Side-chain choices in a minibinder against a Bacteroidota nucleotidyltransferase domain protein

A phenylalanine sits on a helix of the target, among tyrosines, a leucine, a methionine and several acidic residues. The target is a polymerase beta nucleotidyltransferase domain-containing protein from Bacteroidota, and a 77-residue minibinder faces this site with its first and third helices. Every structure and outcome here is computed, and none has been measured.

Target sequence: MDLIRKNISALNMLCEKHKVKQLYLFGSVLNNTFTNSSDIDLLIQFYQVDLQDYFDNYMDLKEELEKLFDRQVDLVEDHAIRNPIFRKVVDREKKLIYERKSS

Starting binder: SELTRRILRAAARTMFFQFIANGGRLDREVAVKTMKRVAREKFGVELSEKEAEELTEIAYNLGKYAYGAFVRANFNQ

Backbone model:
Amino acid sequence: MDLIRKNISALNMLCEKHKVKQLYLFGSVLNNTFTNSSDIDLLIQFYQVDLQDYFDNYMDLKEELEKLFDRQVDLVEDHAIRNPIFRKVVDREKKLIYERKSS
Amino acid sequence: SELTRRILRAAARTMFFQFIANGGRLDREVAVKTMKRVAREKFGVELSEKEAEELTEIAYNLGKYAYGAFVRANFNQ
């Protein structure tokens, strides 16, 4: 959580720029197994990203988050999860860190 | 390497649009040809057959993942 708090302004700007609806943490970053070499696991939903922009929007955000946190980021699209066991674990453990305000 | 990462991303981007154009389908042989074309045309790199097949596996899966994510997000899955 310190990693998020230290970078919250930049994180909010990236989320707004890339049309993020909701962003959650999950995995080792939320517990004592997190180290300087650990990947950051993020669960994401986008708000209305057009077809022409989708691939680049996803990849650009992933790369910008990797720069921000100085480590690999595993950016998982919420609607893309198909494994029910993984879904159950993620939904139980996830923690909201960004949510787009309704317009 | 950084060059390899750029090749993979560019190929996966092309395959994403190929998945879109073909309703979620992309023949593995077409994907390998796409990888070779992207590497040569955008980066000046001639991939061996083994290199092309290995890189295609990665790029294909990334493009397919992005396709699935886009469709589910935009068609309320």

Each step makes a mutation in the parent sequence, meaning the best binder so far, and is compared with it.

Step 1. What does R13W do in the binder's first helix?

Prediction: The variant is predicted to bind far more weakly. Arg13 lies against the target's Phe55 and forms a salt bridge with Asp56, whereas the tryptophan variant cannot be placed reliably on the target. Losing the charge pair is a likely cause, and Arg13 stays.

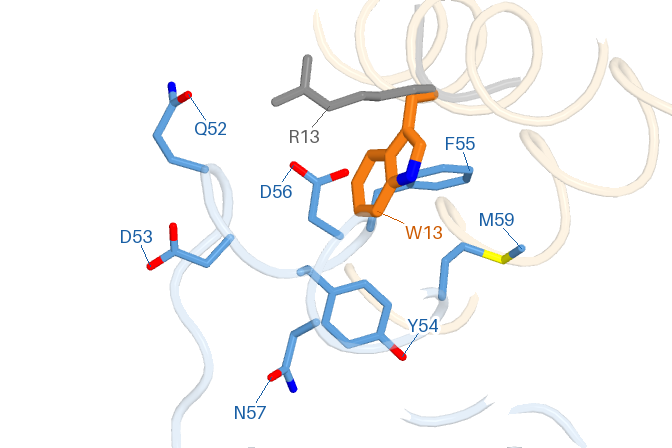
R13W laid onto the parent's pose near target Phe55 and Asp56, with the old side chain gray, the new one orange and target residues blue. The close-ups each come from a single predicted structure, whose polar contacts are dashed; some don't hold up in repeat predictions, and the text doesn't count them.

Step 2. How does R72A, in the third helix, affect binding?

Prediction: Tighter binding is predicted, and R72A is carried forward. Arg72 touches target His79 and hydrogen-bonds to its backbone, but also sits near the target's positively charged Arg82. Ala72 rests on His79 and Ala80, while binder Tyr65 exchanges target Ala80 for Tyr58. Relief from charge repulsion may outweigh the lost hydrogen bond.

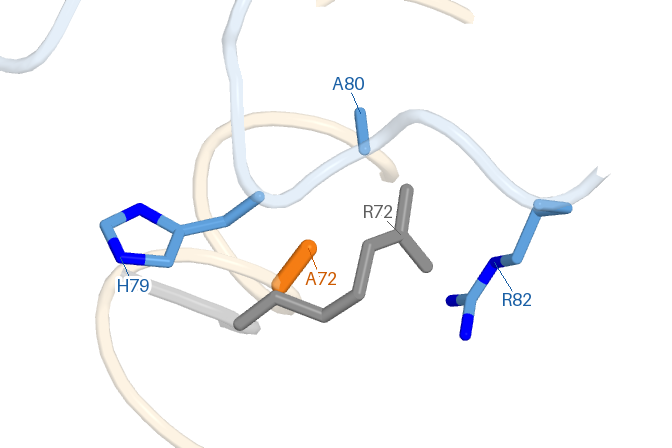
R72A beside target His79, Ala80 and Arg82.

Step 3. What follows from I20A in the first helix?

Prediction: This binder is predicted to bind more tightly and becomes the parent sequence. Alanine still reaches target Leu51, and contacts appear elsewhere: binder Arg9, Tyr67 and Phe70 meet target Phe55, Leu51 and Asp50, respectively. The smaller side chain may let both helices settle closer.

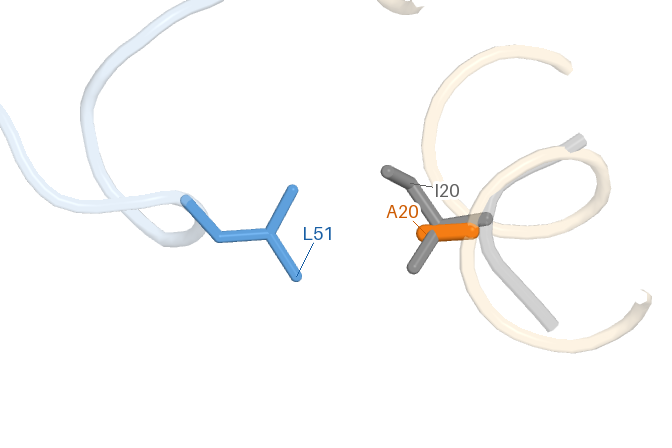
I20A next to target Leu51.

Step 4. How does F17L fare in the first helix?

Prediction: Binding is expected to weaken, so Phe17 remains. Its ring rests against target Gln52, while leucine finds no lasting partner, and binder Tyr67 also loses target Leu51. Leucine probably lacks the ring's reach and broad face.

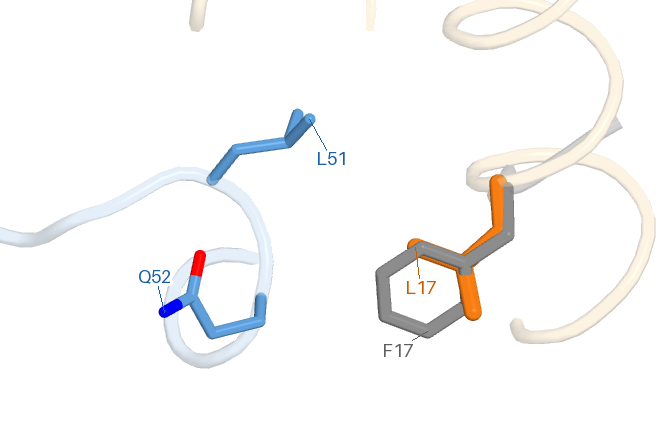
F17L with target Leu51 and Gln52.

Step 5. What is the effect of F70Y in the third helix?

Prediction: Predicted binding is about the same, and Phe70 is retained. Either ring contacts the target's Asp50, Leu51 and Tyr54, suggesting that the added hydroxyl is tolerated but has little to do.

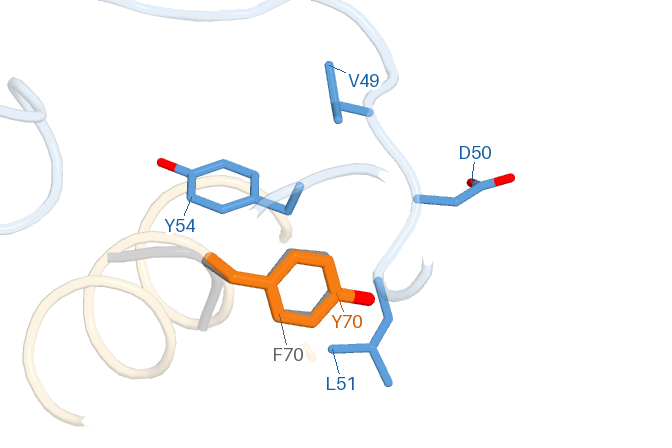
F70Y among target Val49, Asp50, Leu51 and Tyr54.

Step 6. What happens with R13F in the first helix?

Prediction: Much weaker binding is predicted, and the mutation is dropped. Phenylalanine touches target Leu51 and Phe55 but cannot pair with Asp56. The binder shifts, and its Arg9 loses target Met59 and the salt bridges to Asp60 and Glu63, while its Arg5 picks up Asp56, Met59 and Asp60. Together with R13W, this suggests that an aromatic ring cannot replace the charge at position 13.

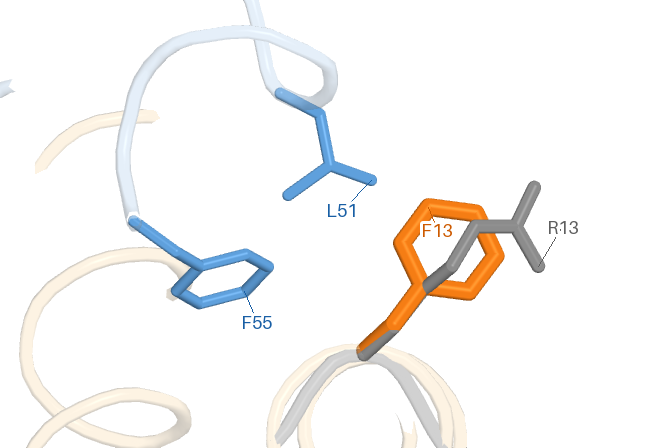
R13F near target Leu51 and Phe55, with the old binder laid onto the new pose.

Step 7. How does the binder respond to A72W in the third helix?

Prediction: It is predicted to bind more weakly, so Ala72 stays. Tryptophan keeps target His79 but trades Ala80 for Arg82. Binder Asn76 gains target His79, and binder Arg9 loses target Phe55. Since alanine outranks both arginine and tryptophan, this spot appears to suit a small side chain.

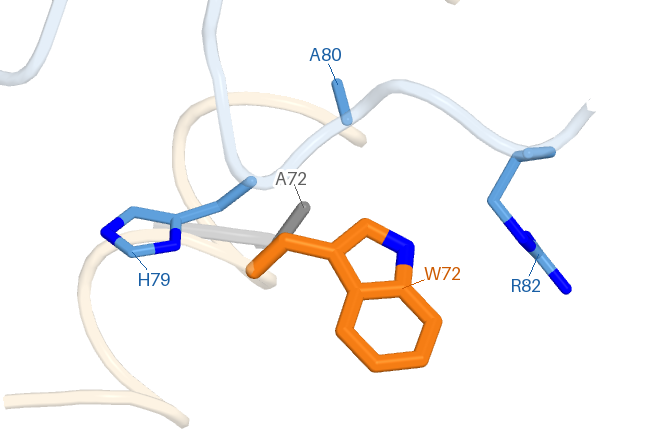
A72W alongside target His79, Ala80 and Arg82.

Step 8. What does Q77S change at the binder's C-terminus?

Prediction: Computed binding hardly changes, and Gln77 remains. Neither glutamine nor serine holds a stable contact with the target from this loop position, which probably explains the indifference.

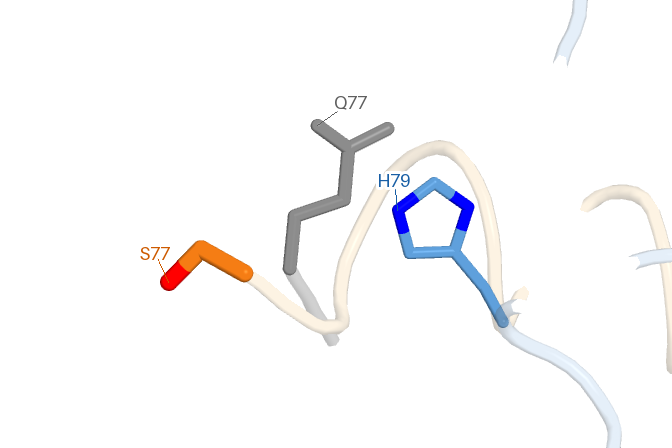
Q77S shown with target His79.

Step 9. What comes of A12G in the first helix?

Prediction: The variant is expected to bind about as tightly as the parent sequence, which keeps Ala12. Alanine's methyl group lies against target Phe55, whereas glycine only grazes the ring. That small contact seems to contribute little.

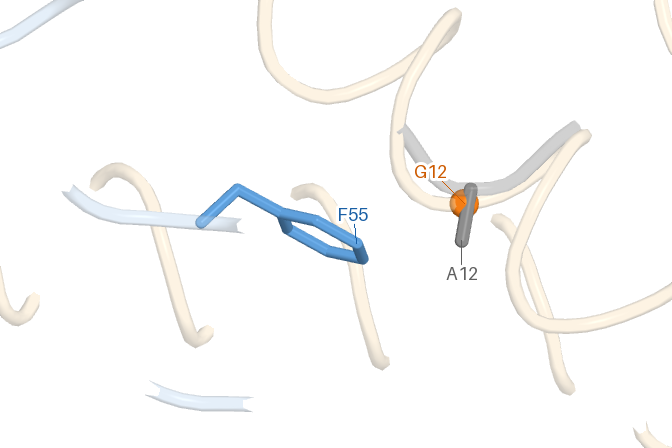
A12G beside target Phe55.

Step 10. How does A69W, in the third helix, compare?

Prediction: It is predicted to bind more weakly and is set aside. Ala69 touches target Tyr54 and Glu77, and tryptophan adds Tyr58 and Ala80. However, binder Tyr65 loses both target Tyr58 and its hydrogen bond to the Glu77 backbone, and binder Arg9 leaves target Phe55. The large ring seems to gain its contacts at a neighbor's expense.

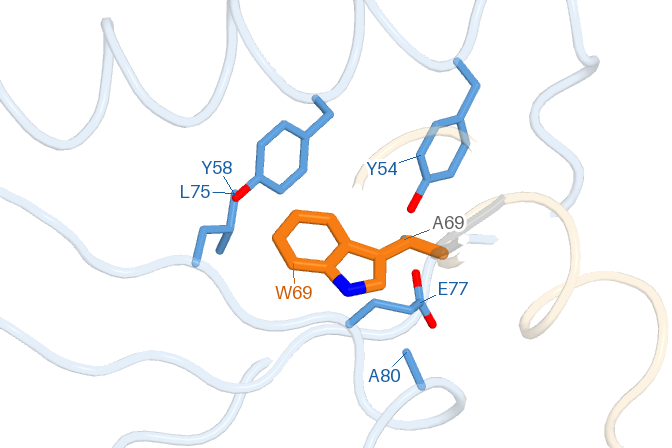
A69W among target Tyr54, Tyr58, Leu75, Glu77 and Ala80.

Step 11. What does F16R do in the first helix?

Prediction: Predicted binding is far weaker, and Phe16 stays. Its ring nestles among the target's Leu51, Tyr54 and Phe55, but with arginine no dependable bound arrangement emerges. Burying a charge in this hydrophobic patch is probably costly.

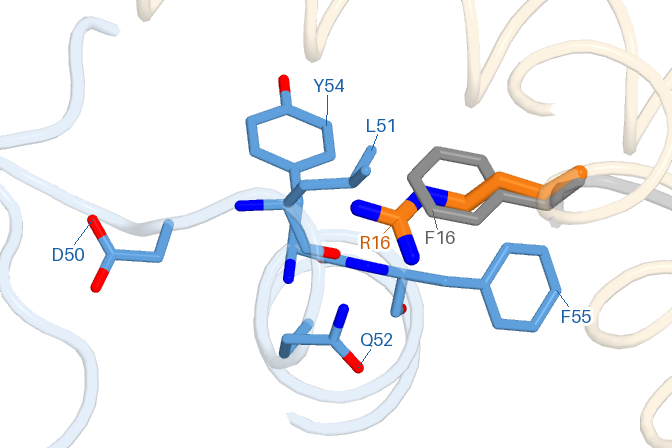
F16R laid onto the parent's pose near target Leu51, Tyr54 and Phe55.

Step 12. What is the effect of A66I in the third helix?

Prediction: The binder is predicted to bind more tightly, and A66I joins the parent sequence. Alanine reaches only target Phe55, while isoleucine spans Tyr54, Phe55, Tyr58 and Met59. Binder Leu62 gives up target Phe55, and binder Asn76 gains target His79. Better filling of the hydrophobic surface is the likely benefit.

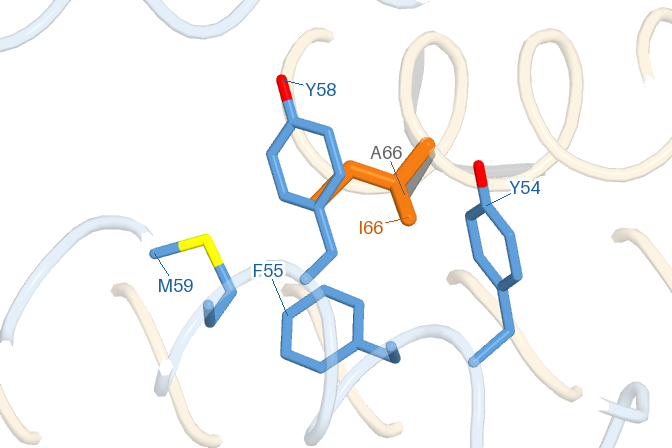
A66I facing target Tyr54, Phe55, Tyr58 and Met59.

Step 13. How does F16Y fare in the first helix?

Prediction: Modelled binding is essentially unchanged, so Phe16 is kept. Tyrosine retains target Leu51 and Phe55 and adds a hydrogen bond to the Leu51 backbone, but loses Tyr54. Binder Asn76 also parts from target His79. These gains and losses may cancel.

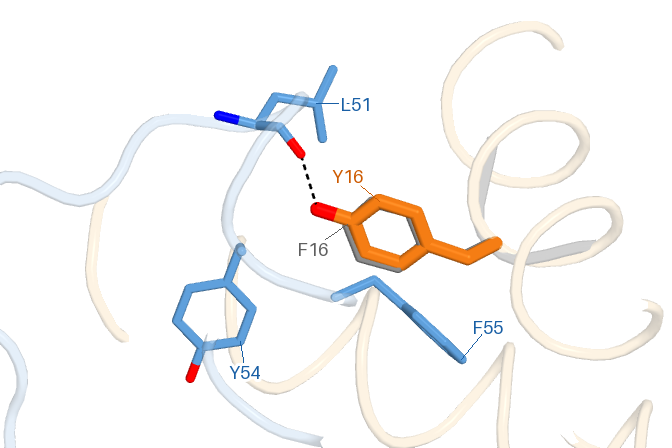
F16Y with target Leu51, Tyr54 and Phe55.

Step 14. What happens with A69I in the third helix?

Prediction: Weaker binding is expected, and Ala69 remains. Isoleucine adds target Tyr58 and Ala80 to alanine's contacts, but binder Tyr65 again loses Tyr58 and its hydrogen bond to the target's Glu77 backbone. Binder Phe16 loses target Tyr54 too. Both larger residues disturb the same neighbor, which points to crowding.

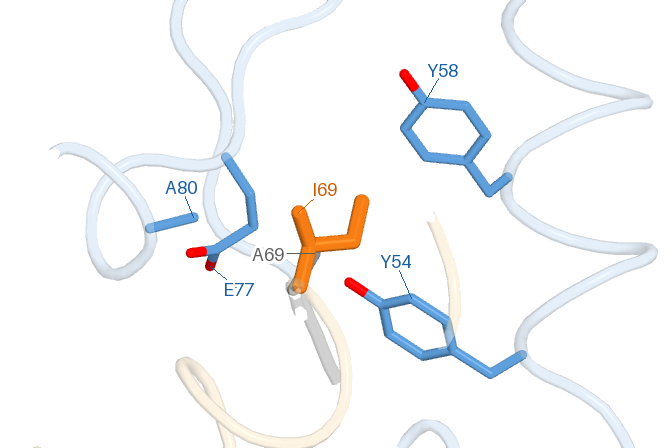
A69I near target Tyr54, Tyr58, Glu77 and Ala80.

Step 15. What follows from I66L in the third helix?

Prediction: The two binders are predicted to bind about equally, and Ile66 stays. Leucine covers target Phe55, Tyr58 and Met59 but misses Tyr54. Binder Ala73 gains target His79, while binder Arg9, Tyr65 and Ala72 lose close contact with target Glu63, Tyr58 and Ala80, respectively. Either branched hydrophobic side chain seems to fill the space adequately.

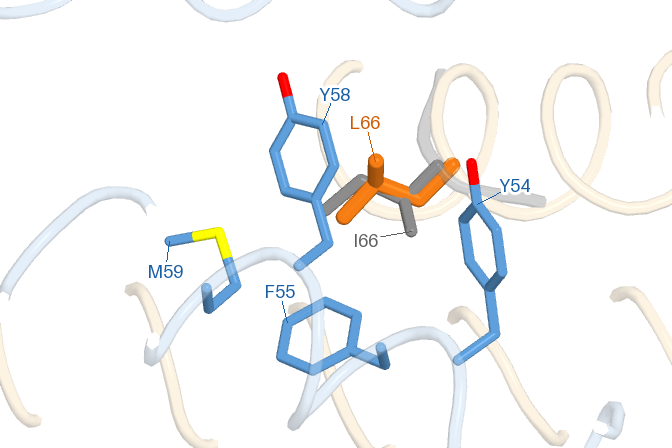
I66L beside target Tyr54, Phe55, Tyr58 and Met59.

Step 16. How does N76Q, in the binder's terminal loop, affect binding?

Prediction: Little difference in binding is predicted, and Asn76 is retained. Asparagine leans on target His79, while glutamine only brushes His79 and Arg82. This peripheral contact appears to matter little.

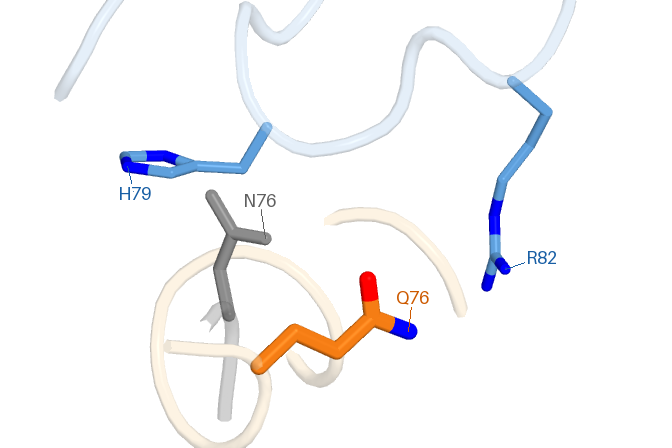
N76Q with target His79 and Arg82.

The best design overall is I20A+A66I+R72A, which is predicted to bind far more tightly than the starting binder and has a confidently modelled interface.

Final binder: SELTRRILRAAARTMFFQFAANGGRLDREVAVKTMKRVAREKFGVELSEKEAEELTEIAYNLGKYIYGAFVAANFNQ

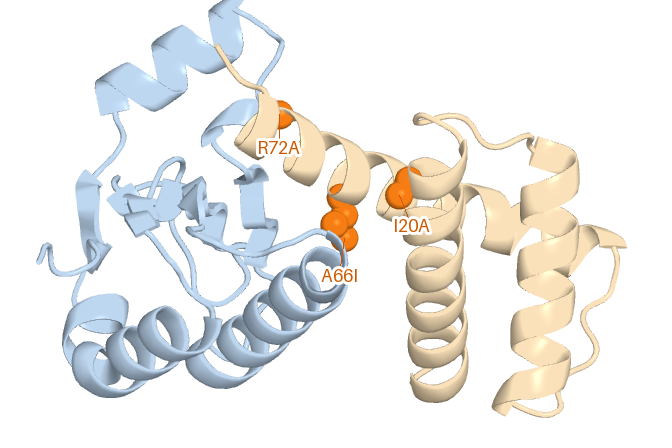
The whole final complex, with the target pale blue, the binder pale orange and the side chains of I20A+A66I+R72A as orange spheres.

For this target, the predictions favor hydrophobic cover over Leu51, Tyr54, Phe55, Tyr58 and Met59. The binder supplies it with phenylalanine or tyrosine at positions 16 and 70 and isoleucine or leucine at 66, while its Phe17 extends to target Gln52. They also favor positive charge opposite the acidic residues, where binder Arg13 pairs with target Asp56. Binder Arg9, which is never varied, bridges to target Asp56, Asp60 and Glu63.

Around this core, the predictions favor alanine at binder positions 20, 69 and 72, with Ala69 apparently leaving room for Tyr65 to hydrogen-bond to the target's Glu77 backbone. The mutations tried at binder positions 12, 76 and 77 make little difference. The predictions weigh most heavily against an aromatic ring at 13 or arginine at 16, and also against leucine at 17, bulk at 69 or 72, and probably positive charge beside the target's Arg82.